Designing a minibinder against ribosomal protein bS6

The target was small ribosomal subunit protein bS6 from Chloroflexota: MREYELTYIVRPDIDDEAVATVASRVEQTITANGGRVLKSTSWGKRRLAYPIRRYNEGTYILLRAEMADRAIREVERQLKLSEDVIRHLLVRVEEPEAAEAAVPPEPPAQPEAPAE

The starting design was a 94-residue minibinder: SLAEERARRRALAIAEAVFEDMRRGDGFEFLSPENRERARAALERFARASSEAEKEEARKEVYAIIYELFRKNPELRPFGMTDAELRALAESYQ

A model of the two together, with the target as the first chain:
Amino acid sequence: MREYELTYIVRPDIDDEAVATVASRVEQTITANGGRVLKSTSWGKRRLAYPIRRYNEGTYILLRAEMADRAIREVERQLKLSEDVIRHLLVRVEEPEAAEAAVPPEPPAQPEAPAE
Amino acid sequence: SLAEERARRRALAIAEAVFEDMRRGDGFEFLSPENRERARAALERFARASSEAEKEEARKEVYAIIYELFRKNPELRPFGMTDAELRALAESYQ
Repeated sequence: MREYELTYIVRPDIDDEAVATVASRVEQTITANGGRVLKSTSWGKRRLAYPIRRYNEGTYILLRAEMADRAIREVERQLKLSEDVIRHLLVRVEEPEAAEAAVPPEPPAQPEAPAE
Repeated sequence: SLAEERARRRALAIAEAVFEDMRRGDGFEFLSPENRERARAALERFARASSEAEKEEARKEVYAIIYELFRKNPELRPFGMTDAELRALAESYQ
């Protein structure tokens, strides 16, 4: 079981409740397949560097989890088939020995989605 | 080092996400006309490839186009791709 950082982007035209449902389903897939969610944080809507599926923005969710191969395969399958997730990035985290690295890595660029 | 390994893994994951975007038809509008044609041709070769070697050669060509796009246009880099990560991509798929 290894630690992973998953960043996924939810289409911007669904409401907060629907976003929370998407996030809950991702977490359920992880735990149902023997993984453990360490942290999940929404960064809100942010502009995309370039349009994806004609969307110019999306809701960024950053998740840290411990997963083995089965959980990884099922999460990636779920995200690829989802109509609500427009892009994802899954990267294995290499932790230093016994470091206090429970804090997520620095956020990706593109911090500014229009707030109102 | 651990930082370099993370940068390489992240760079390759980003490049693969962009490659899949391009297979879907997204992201072409920011390529030069020349690189648009190169990318289209490479993606056609990828789709028609009958061997893993042919697929890898086509993928490498698309990755080179992605590298050039993000080197010349830092504002188009997704997921906050850093200069170190972009360098790691070039070193992986020269």

The site combined a sheet surface, including target T7, I9 and I86 to R92, with loops carrying target A49 to R53, V93 and E94. The binder's first helix lay against target L89 and V91, and its D21 reached target Y50 and R87. Binder D26, F30 and F70 met the Y50 loop, while binder F79 rested on the sheet. All structures and binding effects here were computed, so they are presumably sensible estimates but not measurements.

The first variant, A17N+F79L+G80V, gave a large predicted loss against the starting design. It could not be placed confidently on the target. Binder F79, in a loop, had packed against target T7, I9, R87 and L89, whereas A17 and G80 had only grazed the target. Leucine is hydrophobic but lacks a broad, flat ring, which may have mattered, although any of the three replacements could have contributed.

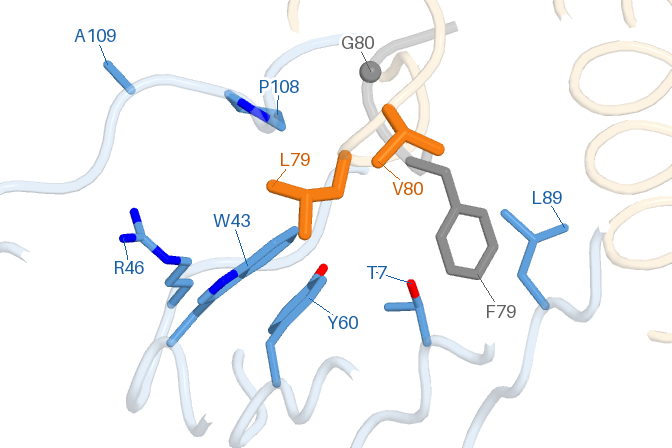
F79L and G80V with target residues including T7, L89, P108 and A109, the old side chains in gray, the new in orange and the target's in blue. Throughout, dashed lines are the polar contacts of just the one model drawn; the description keeps to bonds found in a majority of the models.

L76I+F79L was also a far poorer predicted binder, with no reliable pose. Binder loop residue L76 had only brushed target A49 and Y50. Removing the F79 ring was the shared feature of these two variants, though isoleucine's branching near the backbone might also have disturbed the loop.

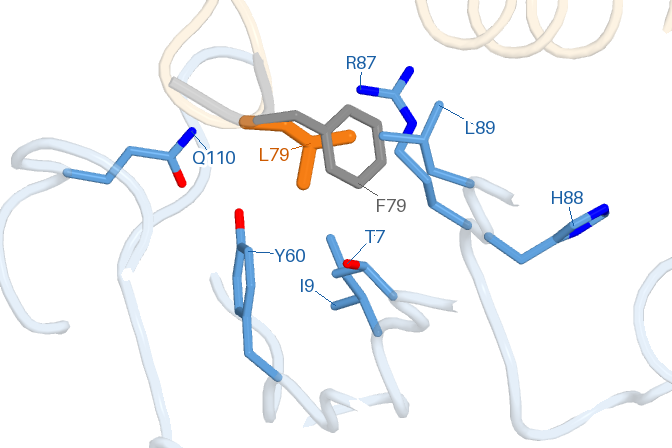
F79L with target T7, I9, R87 and L89.

With D26S+R77K+F79Q came a large predicted loss. The pose was again uncertain. Binder D26 had packed on target I52 and hydrogen-bonded to the backbone of target R53, which the shorter serine might not reach. Glutamine put a polar amide where F79 had covered a largely hydrophobic patch, while binder R77 had had little contact to lose.

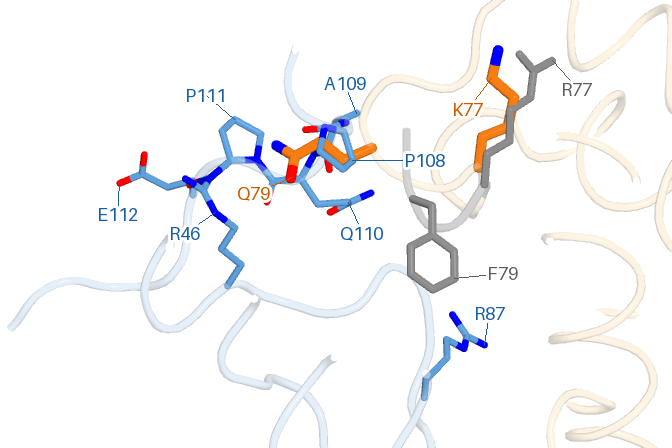
F79Q and R77K, laid onto the earlier pose, with target R46, R87 and P108 to E112.

L2G+F30L+F70Q was a poorer predicted binder. Binder F30 had packed on target Y50 and P51, but leucine retained only Y50. Binder F70, in the third helix, had also packed on that tyrosine, and glutamine made no lasting contact. Position 2 remained peripheral. Binder V18 and D21 gained packing on target Y50, and binder P78 on target A49, while D21 lost target I52. The rearrangement apparently did not compensate for two missing aromatic rings.

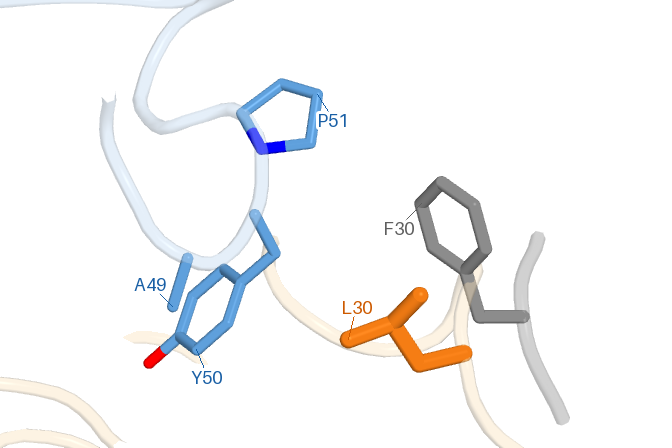
F30L with target A49, Y50 and P51.

R10L+D21S+F79Y produced a large predicted loss and no dependable pose. Binder R10 had packed on target V91. Binder D21 had hydrogen-bonded to target Y50 and formed a salt bridge with target R87, a charge pairing that serine cannot make. Tyrosine preserved the ring at binder position 79 but added a hydroxyl, whose effect could not be separated from the other replacements.

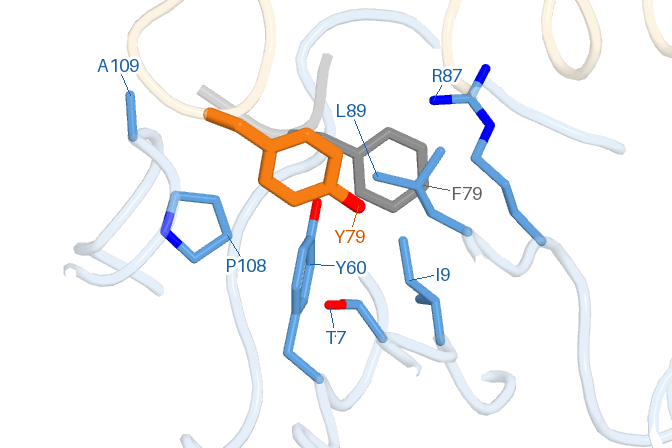
F79Y, laid onto the earlier pose, with target residues including T7, I9, R87 and L89.

R9F+L76F was a much poorer predicted binder. In the first helix, binder F9 still packed on target R92 and E94, losing arginine's salt bridge to E94 but also its unfavorable proximity to the positive R92. Binder F76 skimmed target A49 and Y50 just as leucine had. These modest contact changes did not explain so large a decline.

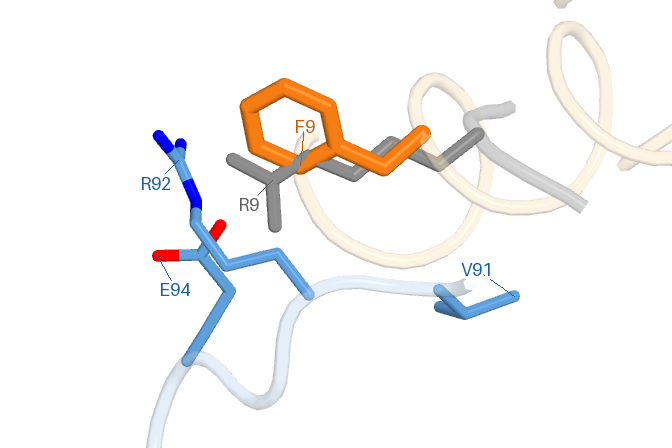
R9F with target V91, R92 and E94.

For E75Y+F79E, the predicted loss was large. No convincing pose emerged. Binder E75 had merely grazed target A49, so the likelier cause lay at position 79. Even with target R87 nearby, a carboxylate would be costly to bury against target I9 and L89.

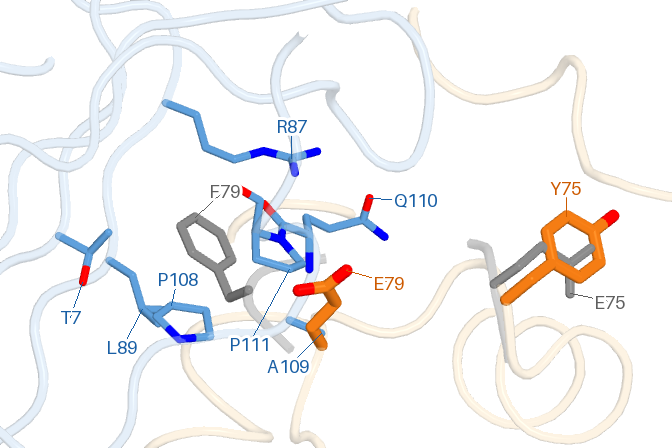
F79E and E75Y, laid onto the earlier pose, with target residues including T7, R87 and L89.

A13G+R77N likewise brought a large predicted loss, leaving the pose unresolved. Binder A13 had packed its methyl group on target L89. Glycine removes that group and tends to destabilize helices, either of which could have hurt. Binder R77 had only brushed target A49, but might have supported its own loop.

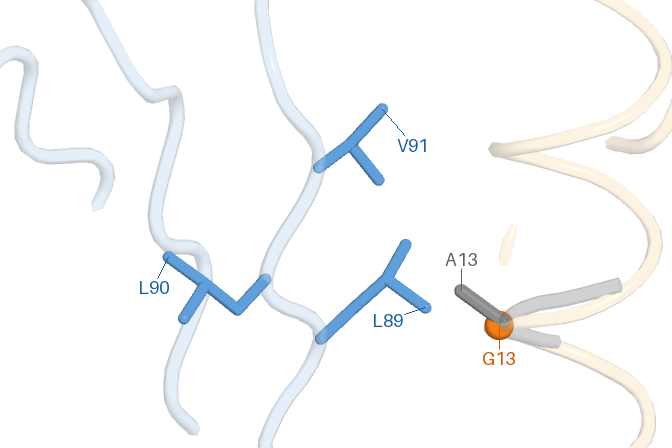
A13G, laid onto the earlier pose, with target L89, L90 and V91.

R9E+I14F+R24S was a far poorer predicted binder, with no trustworthy placement. Glutamate at binder position 9 could complement target R92 but repel target E94. Binder I14 had packed on target L89, where phenylalanine may have been too bulky. Any relief from removing binder R24's positive charge beside target R53 was evidently insufficient.

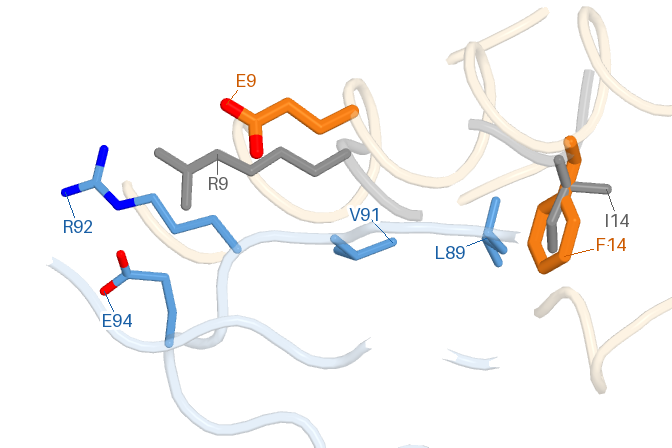
R9E and I14F with target L89, V91, R92 and E94.

L2P+E75R gave a predicted gain and became the running best. Binder E75 had scarcely touched target A49, whereas arginine packed on target E112 and formed a salt bridge with it. Binder P2 stayed at the margin, brushing target E94 instead of E95, and binder F30 lost its packing on target P51. The new charge pair was a plausible benefit, but proline at the start of the helix could also have helped.

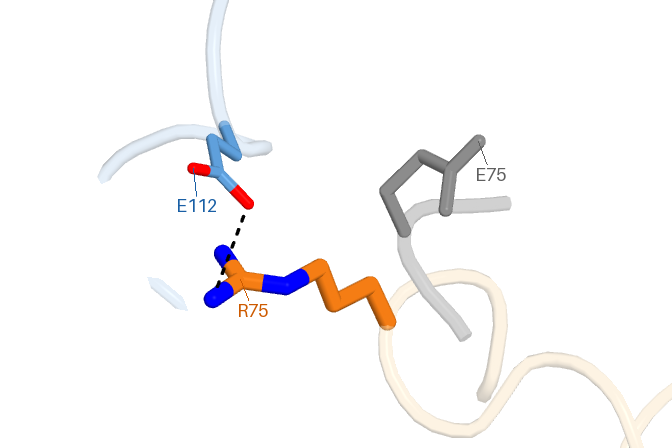
E75R with target E112.

Added to this new running best, D21F+R24L+F79Y caused a large predicted loss. The complex had no confident arrangement. Phenylalanine could reproduce neither binder D21's hydrogen bond to target Y50 nor its salt bridge to target R87, while leucine removed binder R24's charge near target R53. F79Y was again accompanied by the loss of D21, so its own cost remained unknown.

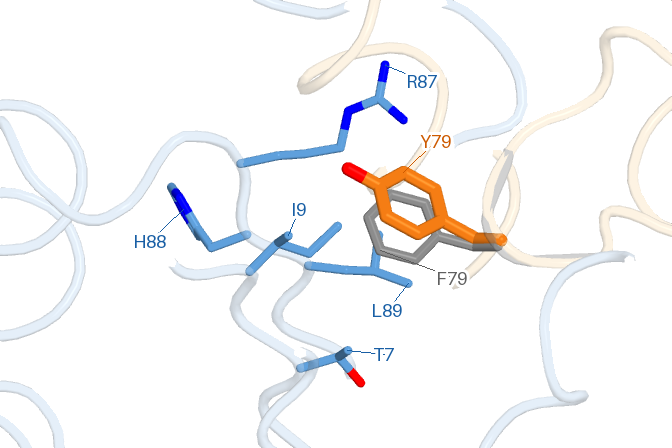
F79Y, laid onto the earlier pose, with target T7, I9 and R87 to L89.

D21E+D26L+G80V was a much poorer predicted binder and also lacked a reliable pose. Glutamate kept the charge at binder position 21, but its extra length may have misaligned the bonds to target Y50 and R87. Leucine removed binder D26's polar side chain beside target I52 and R53, and valine may have restricted the binder loop at G80.

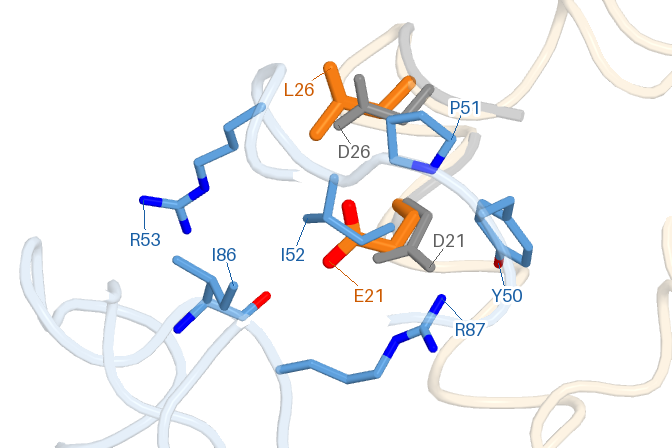
D21E and D26L, laid onto the earlier pose, with target Y50 to R53, I86 and R87.

A variant carrying R9I+L76F+F79L showed a large predicted loss, without a settled pose. Isoleucine could not form binder R9's salt bridge with target E94, and the ring at binder position 79 was gone again. The result fitted a need for that ring, though L76F had also appeared in a large loss with F79 intact.

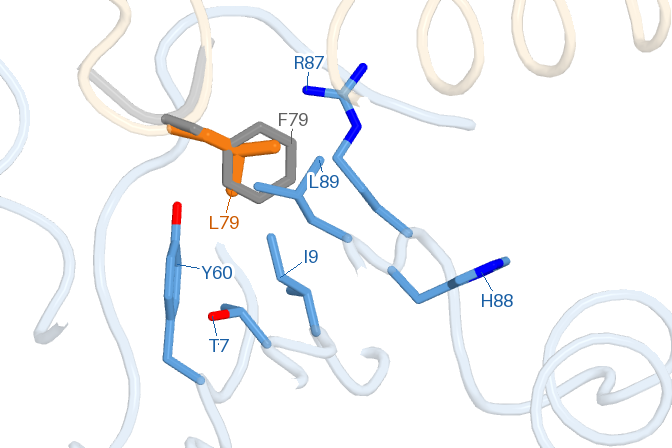
F79L with target T7, I9, Y60, R87 and L89.

R6H+A17L+R75K was a poorer predicted binder than the running best. Binder H6 made glancing contacts, including target E5 and V91, where arginine had made no steady ones. Binder L17 added packing on target R87 and L89, and binder E5 and F79 picked up target E94 and Y60, respectively. However, binder K75 lost the bridge to target E112, and binder D26 lost both target I52 and R53. Extra bulk against the sheet may have shifted the binder away from that loop.

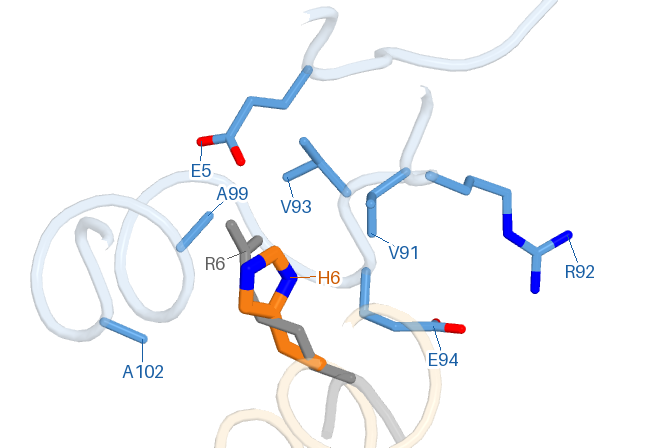
R6H with target E5, V91 to E94, A99 and A102.

A13R+R75E resulted in a predicted loss. Binder R13 traded alanine's packing on target L89 for a salt bridge to target E76, a hydrogen bond to the target L90 backbone and packing on target V91. Restoring binder E75 removed the bridge to target E112. Binder F30 regained target P51, but binder F79 lost target I9. The new polar contacts may have been worth less than the close hydrophobic fit that went missing.

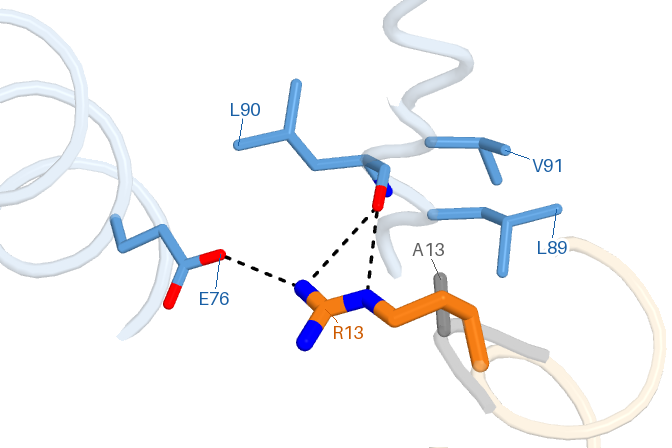
A13R with target E76, L89, L90 and V91.

F30P+L76V+F79E was a far poorer predicted binder, and its pose was indeterminate. It removed the binder rings that had packed on target Y50 and on the sheet, and shortened the lightly contacting binder L76. Both hydrophobic contact areas were probably weakened together.

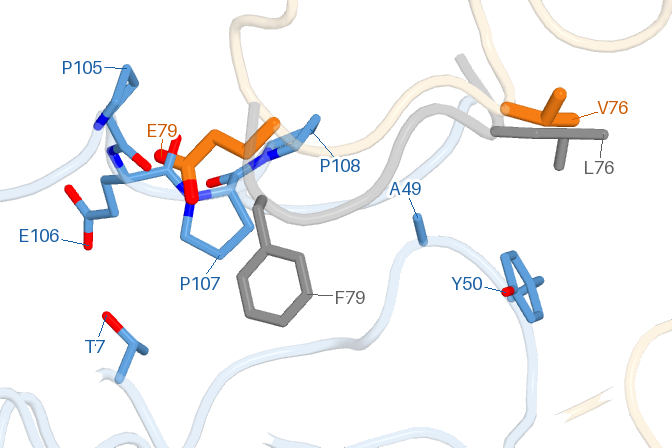
F79E and L76V, laid onto the earlier pose, with target T7, A49, Y50 and P105 to P108.

A3E+G27L+R75E delivered a predicted gain and became the running best. Binder G27, in a loop, had only grazed target Y50, but leucine packed against it. Binder P78 also gained packing on that tyrosine, and binder F30 recovered target P51. Binder E3 made just a passing contact with target E94. The salt bridges from binder R75 to target E112 and from binder R9 to target E94 both disappeared, so neither was indispensable. Fuller enclosure of Y50 was the likeliest benefit, although G27L was not tested alone.

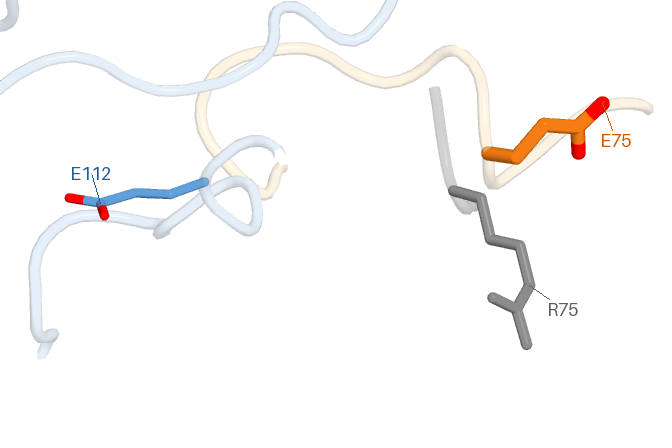
R75E with target E112.

This design was the overall best, a far better predicted binder than the start, with a confidently modelled interface. It retained L2P, A3E and G27L, while position 75 had returned to glutamate: SPEEERARRRALAIAEAVFEDMRRGDLFEFLSPENRERARAALERFARASSEAEKEEARKEVYAIIYELFRKNPELRPFGMTDAELRALAESYQ

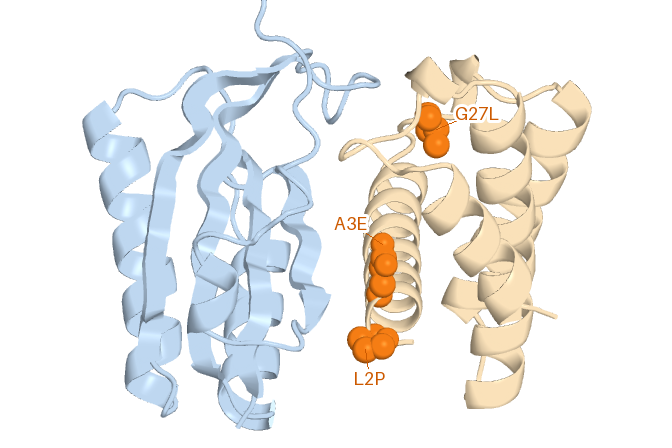
The final complex, with the target in pale blue, the binder in pale orange and side chains that differ from the start as orange spheres.

The predictions favored covering two hydrophobic areas of the target. On the sheet, binder F79 covered target T7, I9, R87 and L89, while binder A13 and I14 fitted against target L89 and binder R10 against target V91. At the loop, target Y50 appeared to suit hydrophobic neighbors, supplied by binder L27, F30 and P78. Short acidic side chains completed the fit, with binder D21 bonding to target Y50 and R87, and binder D26 to the target R53 backbone.

The predictions disfavored variants that replaced F79, F30, D21 or D26, or changed the size of A13 or I14, although every such replacement came with others. Exposed salt bridges at the edge looked more negotiable, and were not favored at the expense of close packing around target Y50 and L89.